# Substitutions in an antibody Fv designed against TusB

The target is TusB, a sulfurtransferase complex subunit from a Theionarchaea archaeon. The site spans helices and loops, mixing charged side chains with nonpolar patches.

Target sequence, possibly one domain of the protein: MLYIVNKSPYSSHSLESCLKIAKEGDSVLLIEDGVLGVSHELVSKTQEKGISVYVLEADAHARGIQSPIPVVDYGGFVDLVAADGVVTWS

Starting Fv: VH: QVQLQQSGSEMARPGASVKLPCKASGDGFVTRDIHWVKQRHGHGPEWIGNITPVPGEANYAEKFKNKVTLTVDRSSRTVYMHLSRLTSEDSAVYYCTRQEKGQAMAYWGQGTSLTVSS VL: DILMTQTPLSLPVSLGDQASISCRSSQNLLNSYGNNLLEWYLQRPGQSPKLLIYKGSNRASGVPDRFSGSGSGTDFTLKISRVEAEDLGIYYCFQYRQTPYTFGGGTKLEIK

A model of the two together, with the target as the first chain:
Amino acid sequence: MLYIVNKSPYSSHSLESCLKIAKEGDSVLLIEDGVLGVSHELVSKTQEKGISVYVLEADAHARGIQSPIPVVDYGGFVDLVAADGVVTWS
Amino acid sequence: QVQLQQSGSEMARPGASVKLPCKASGDGFVTRDIHWVKQRHGHGPEWIGNITPVPGEANYAEKFKNKVTLTVDRSSRTVYMHLSRLTSEDSAVYYCTRQEKGQAMAYWGQGTSLTVSS
Amino acid sequence: DILMTQTPLSLPVSLGDQASISCRSSQNLLNSYGNNLLEWYLQRPGQSPKLLIYKGSNRASGVPDRFSGSGSGTDFTLKISRVEAEDLGIYYCFQYRQTPYTFGGGTKLEIK
Repeated sequence: MLYIVNKSPYSSHSLESCLKIAKEGDSVLLIEDGVLGVSHELVSKTQEKGISVYVLEADAHARGIQSPIPVVDYGGFVDLVAADGVVTWS
Repeated sequence: QVQLQQSGSEMARPGASVKLPCKASGDGFVTRDIHWVKQRHGHGPEWIGNITPVPGEANYAEKFKNKVTLTVDRSSRTVYMHLSRLTSEDSAVYYCTRQEKGQAMAYWGQGTSLTVSS
Repeated sequence: DILMTQTPLSLPVSLGDQASISCRSSQNLLNSYGNNLLEWYLQRPGQSPKLLIYKGSNRASGVPDRFSGSGSGTDFTLKISRVEAEDLGIYYCFQYRQTPYTFGGGTKLEIK
């Protein structure tokens, strides 16, 4: 399952609640304001649960963010969406 | 069913470069780590590094950082390990391996035997 | 780097014996979710390594129940209840808690 999270963990519980549902082998893609959370401790906790976490390049670039976690362009986004079921998590 | 296809044998001269393929079949290629492992004859295995096909960024053990480059061609479902400035110490079997849920190196290729000699 | 120490280096057995192999790590391999990031492999002569045990104690698919993994944190044990000819080879432990990922030095299981 690919979970798309578009809200910052500093202002929303979206990533925290997503972590409760997501399972080992699932993926999370941070988009829009979700990219503000690339250094948040919830990202580290998600990765420790065996869940891959990505950041959309366009949204990180638009916000001047240098990501310490894997960055995907729109081609990579399309590949992620094609490979799995998708849930938008707000 | 996941399978990792590697070339059987490769020969090279000192100072040259070589590109070792690892072709993956089965589901899950896009989000699973592919690891590379070196094993010299009579020695234990040694982790070289890994790459995830999306986004295609690699991590390396410091020892291999200036020797190895990992790349991926997603359309052919193939990961490549590039070895540069070859010496006799690079003569080894090189395995590619693939992650599965909860398992770091669940699937192993048959290995490529690289011989570097003058 | 996390040092992985296996004992013994060589373990001579008769078929049908019980065998026990130890692996110790220089750092705790337990993550915040209670998983030990440790695997065991068997490499039979002339073959690729094969996953036996993941997360310290779980058998991989197709691995006989005579193999069991135990331990936590820094001390891990692989046991074989009744050694068969196909079990001969070199056993390696492996940690993926922290890069660079590292293997133990190996334990050769061989006939007396």

Numbering runs sequentially along each chain, and antibody residues are marked heavy or light. All structures and binding outcomes here are computed, not measured.

At the start, the light chain meets target K45, E48 and K49, the heavy chain meets target P70, G76, D79, L80 and A83, and both reach the target loop containing E24 and G25. Each variant is made from, and compared with, the best design so far, called the parent sequence.

1. The predicted effect of heavy K101→V on binding is strongly favorable. Both side chains at this CDR-H3 position rest against target E24 and G25. Elsewhere, light N31 settles against target E48 and light R97 gains a salt bridge to it, while heavy R32 loses its hydrogen bond to the target G25 backbone. Compact valine may fit against the loop better than long, flexible lysine. This variant becomes the parent sequence.

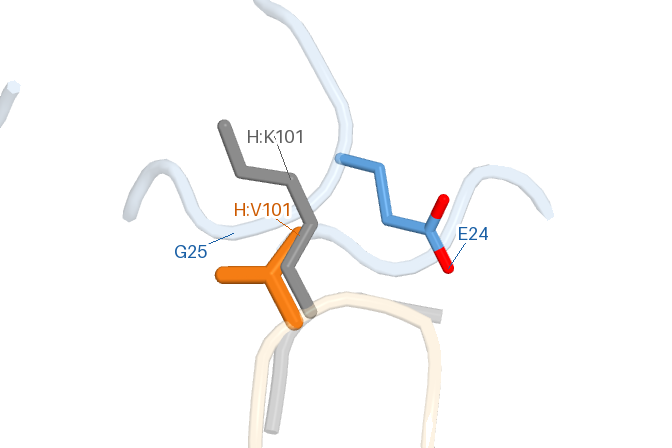
Heavy K101→V beside target E24 and G25, with the old side chain gray, the new one orange and target residues blue. Here and below, any dashes link polar atoms that lie close in one sampled model; the text counts only contacts that most of the models share.

2. The model says heavy V30→L weakens the interface. In CDR-H1, valine contacts target D79 and A83, whereas leucine keeps only D79. The longer side chain may sit less well against this helix, and valine stays.

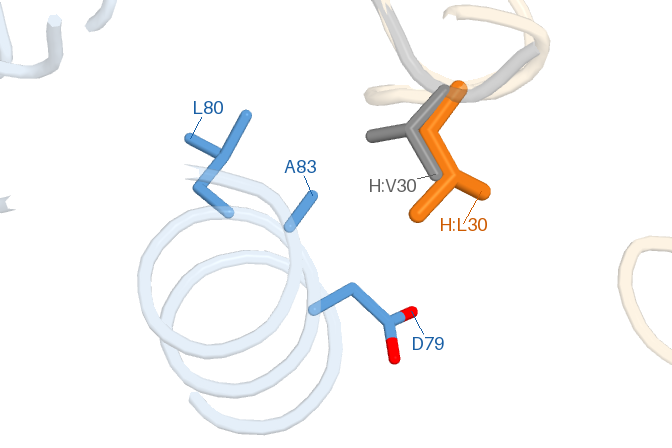
Heavy V30→L with target D79, L80 and A83.

3. Light N31→S is expected to leave the antibody binding much less tightly. The CDR-L1 asparagine lies against target E48 and hydrogen-bonds to its backbone. Serine makes no lasting contact, probably because it is too short, and the salt bridge from light R97 to target E48 also disappears. The parent sequence stands.

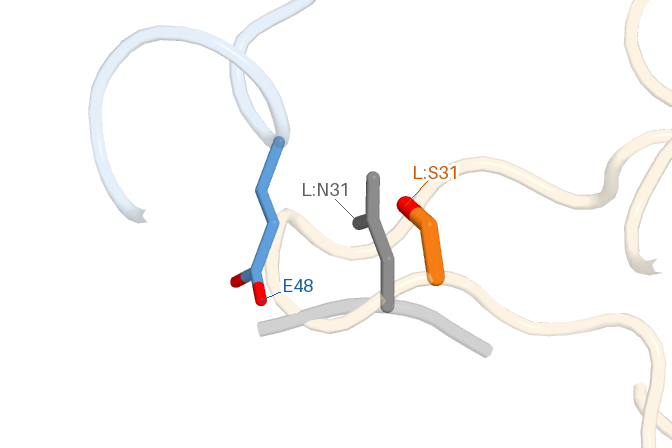
Light N31→S next to target E48.

4. The modelled effect of heavy T52→L + heavy E57→Y is favorable. In CDR-H2, leucine reaches target Y54 and P70, where threonine has no stable contact. Tyrosine replaces a glutamate that only grazes target P70 and V71, leaning on P70 and hydrogen-bonding to the target P68 backbone. Both add nonpolar surface that plausibly suits this proline-rich stretch, though neither can be credited alone. Both are carried forward.

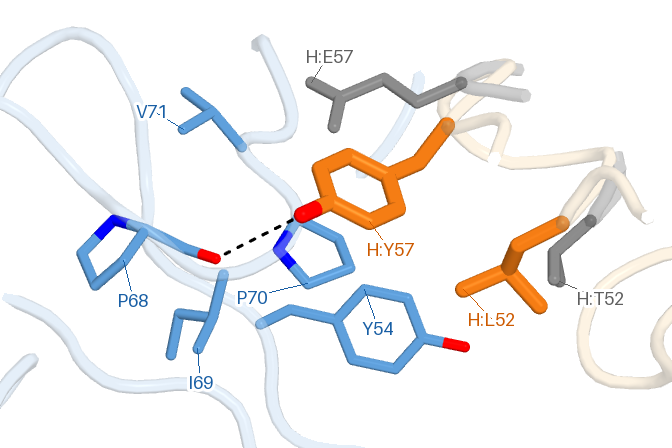
Heavy T52→L + heavy E57→Y with target Y54 and P68 through V71.

5. According to the model, heavy P55→A strengthens the interface. The CDR-H2 proline contacts target Y54, P70, V71 and V72, while alanine keeps only P70. However, neighboring heavy V54 now reaches target Y54 and V72, even as heavy V30 loses target L80 and A83. A smaller residue may let the loop settle more comfortably. Alanine joins the parent sequence.

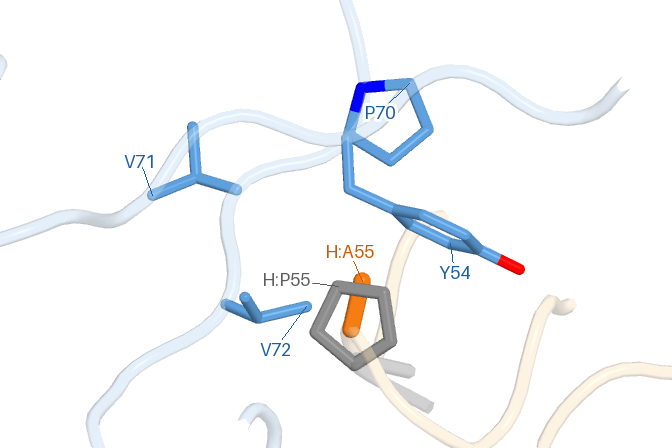
Heavy P55→A among target Y54, P70, V71 and V72.

6. Heavy V30→M + light S32→R is predicted to loosen binding. Methionine, like valine, contacts target D79, but the salt bridge from heavy framework R74 to D79 is lost. In CDR-L1, arginine keeps serine's backbone hydrogen bond to target E48 and forms a salt bridge with it, yet brings positive charge close to target K45. Either the lost bridge or the repulsion could be responsible, and neither substitution is kept.

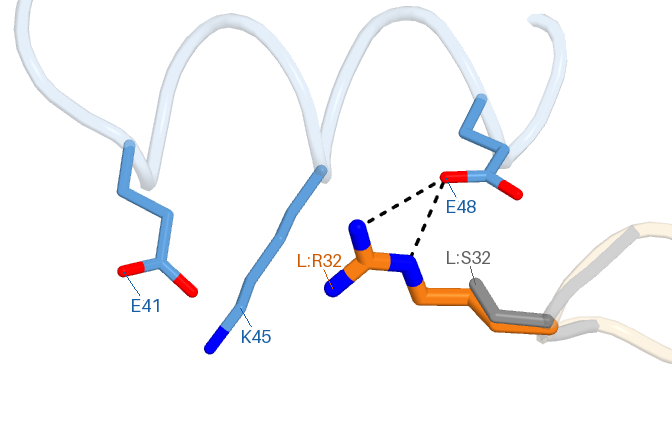
Light S32→R near target E41, K45 and E48.

7. The computed effect of light K55→L is strongly detrimental. The CDR-L2 lysine forms a salt bridge with target E24, which uncharged leucine cannot do. That loss is a plausible cause, but the model cannot place this variant reliably, so its contacts are unknown. Lysine remains.

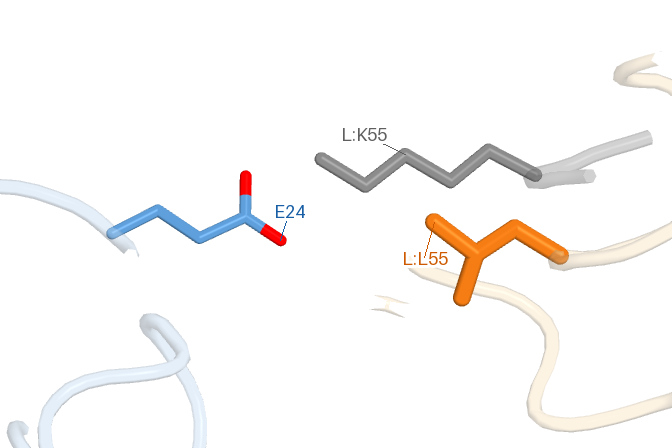
Light K55→L with target E24.

8. The model indicates that heavy T31→V + light Y33→G weakens the interface. In CDR-H1, threonine and valine both merely brush target Y54 and L80. The CDR-L1 tyrosine lies across target K45, E48 and K49 and hydrogen-bonds to the K45 backbone, whereas glycine hardly reaches E48. Light R97 also loses its salt bridge. Removing the ring is the likelier cause, though the pair does not isolate it. Both substitutions are dropped.

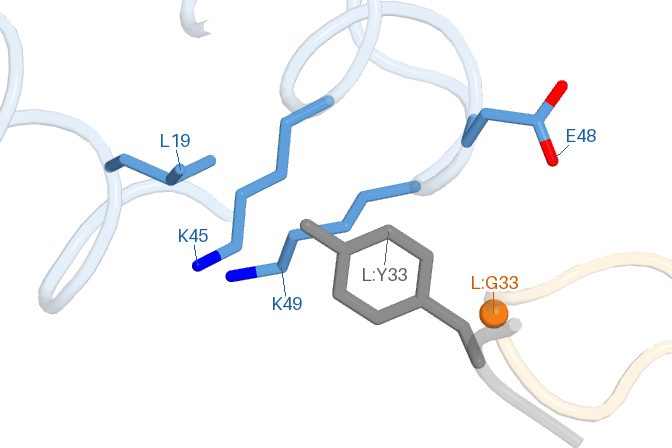
Light Y33→G with target L19, K45, E48 and K49.

9. Heavy Y57→E + heavy V101→K is expected to leave the antibody less tightly bound. Both restore starting residues. Glutamate keeps target P70, loses I69 and hydrogen-bonds to the backbone of V71 instead of P68, while lysine meets target E24 and G25 as valine does. Heavy A55 also slips off target P70, and light N31 fits less closely against target E48. The cost cannot be apportioned from this pair, and the parent sequence is unchanged.

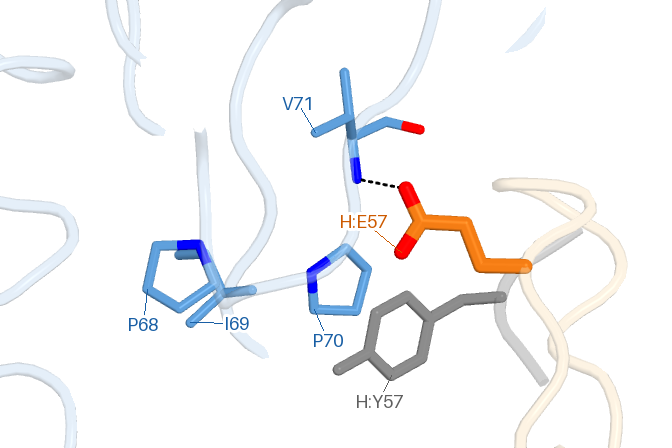
Heavy Y57→E along target P68, I69, P70 and V71.

10. The predicted effect of light Y33→R is highly unfavorable. The antibody adopts a different pose, in which arginine only skims target Y54 and makes none of tyrosine's contacts with target K45, E48 and K49. A positive charge may be poorly tolerated beside those lysines. Tyrosine is retained.

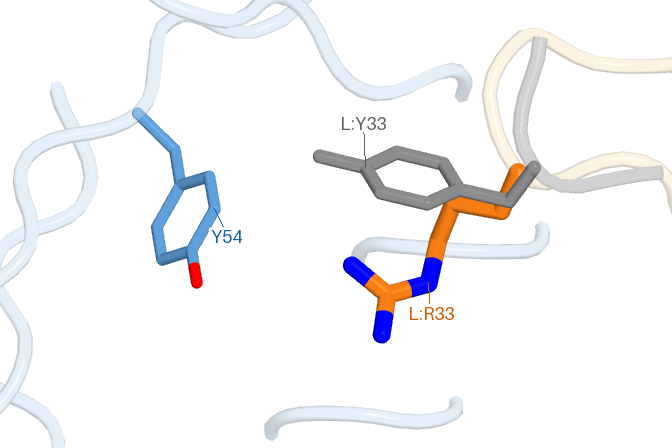
Light Y33→R near target Y54, with the old antibody laid onto the new pose.

11. The model says heavy V101→K alone weakens the interface. Both residues touch target E24 and G25, so the contacts do not explain the difference. The result agrees with variant 1 and means that lysine could account for the decline in variant 9. Valine stays.

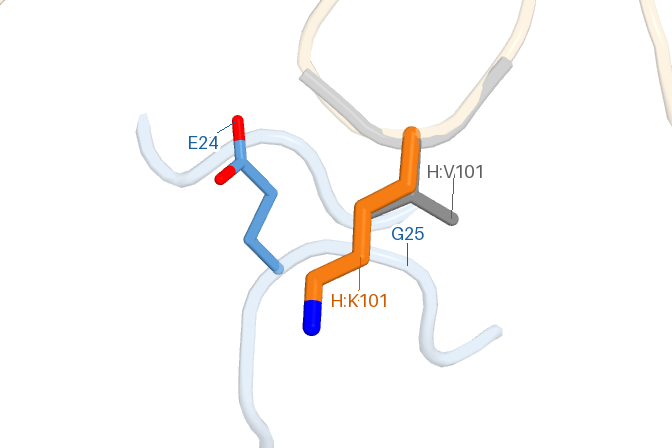
Heavy V101→K beside target E24 and G25.

12. Heavy L52→S is predicted to leave binding about as tight as before. Leucine rests on target Y54 and P70, while serine scarcely reaches Y54. Those leucine contacts therefore seem dispensable, which points indirectly to heavy Y57 as the useful part of variant 4. With no gain, the parent sequence keeps leucine.

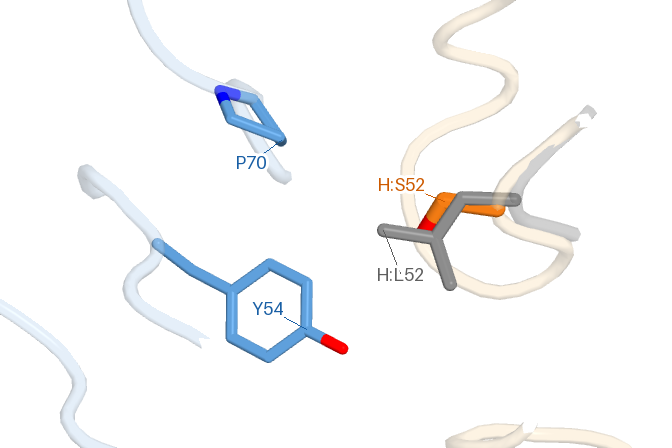
Heavy L52→S with target Y54 and P70.

13. The modelled effect of light Y33→S is detrimental. Serine hydrogen-bonds to the backbone of target E48 instead of K45, but gives up the ring's broad contact with K45, E48 and K49. A hydroxyl alone apparently cannot replace the aromatic surface, and the variant is set aside.

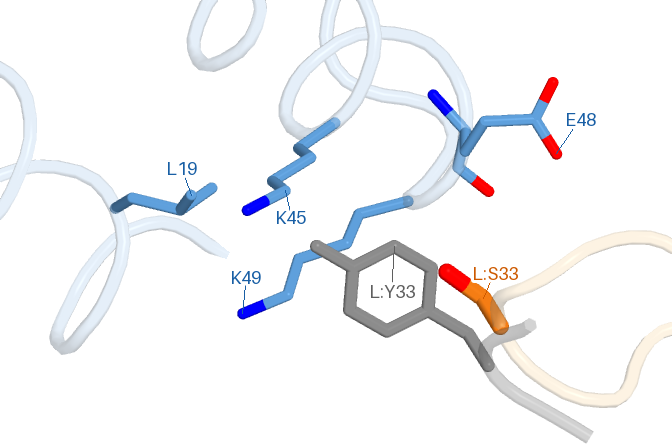
Light Y33→S with target L19, K45, E48 and K49.

14. In the model, heavy T31→N leaves the strength of the interface about the same. Threonine and asparagine both make only glancing contact with target Y54 and L80, suggesting a peripheral position. The parent sequence keeps threonine.

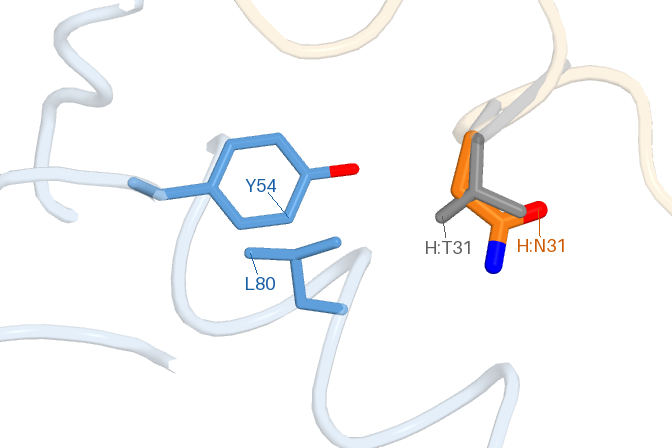
Heavy T31→N near target Y54 and L80.

15. Heavy Y57→I + light R97→K is expected to loosen binding. Isoleucine keeps target P70 but lacks tyrosine's contact with I69 and hydrogen bond to P68. In CDR-L3, lysine preserves arginine's charge but not its salt bridge to target E48. Light N31 also loses its close fit against E48, and light S32 its backbone hydrogen bond. Either substitution could be costly, and neither is carried forward.

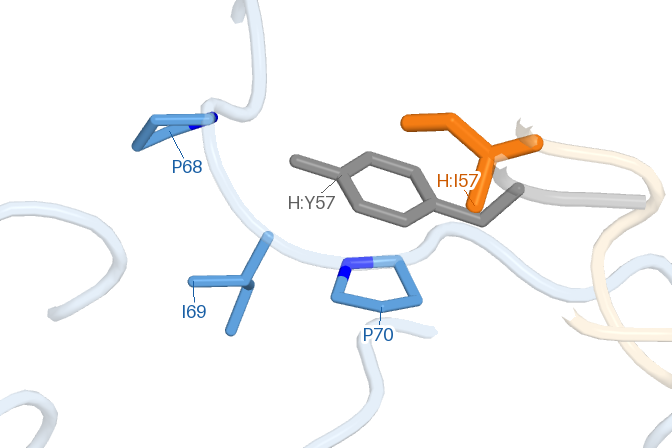
Heavy Y57→I along target P68, I69 and P70.

16. The computed effect of heavy A55→M is strongly detrimental. Methionine adds target V71 to alanine's contact with P70, but heavy Y57 loses its hydrogen bond to target P68, and light N31 no longer nestles against target E48. As variant 5 also suggests, bulk here may keep other residues from seating well. Alanine stays.

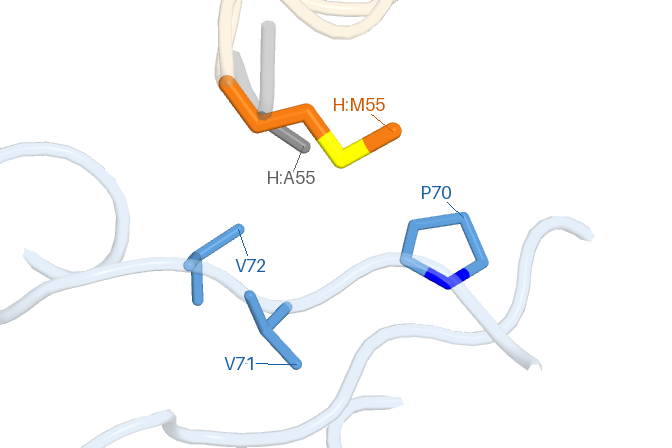
Heavy A55→M with target P70, V71 and V72.

The best design overall is variant 5, whose heavy chain carries T52→L + P55→A + E57→Y + K101→V. It is predicted to bind far better than the starting Fv, and its interface is modelled with confidence.

Final sequence: VH: QVQLQQSGSEMARPGASVKLPCKASGDGFVTRDIHWVKQRHGHGPEWIGNILPVAGYANYAEKFKNKVTLTVDRSSRTVYMHLSRLTSEDSAVYYCTRQEVGQAMAYWGQGTSLTVSS VL: DILMTQTPLSLPVSLGDQASISCRSSQNLLNSYGNNLLEWYLQRPGQSPKLLIYKGSNRASGVPDRFSGSGSGTDFTLKISRVEAEDLGIYYCFQYRQTPYTFGGGTKLEIK

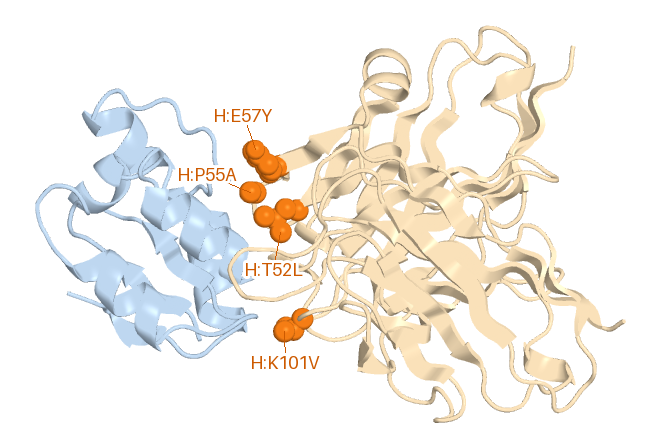
The final complex, with the target pale blue, the antibody pale orange and side chains that differ from the start as orange spheres.

Against this target, the predictions favor a light chain that surrounds target E48, with an amide at N31, a small polar residue at S32, an aromatic ring at Y33 and arginine at R97. They also favor a positive light K55 opposite target E24.

On the heavy chain, they favor compact nonpolar residues: V101 against target E24 and G25, V30 beside target D79, and a small A55 against target P70, next to the broadly engaged heavy V54. Heavy Y57 appears to suit the target loop from P68 to P70, although it is never changed alone. Heavy position 52 tolerates serine, and heavy position 31 tolerates asparagine.

The predictions disfavor longer side chains at heavy 30 and 55, lysine at heavy 101, shortening light N31, replacing the ring of light Y33, removing the charge of light K55 and, probably, adding positive charge near target K45.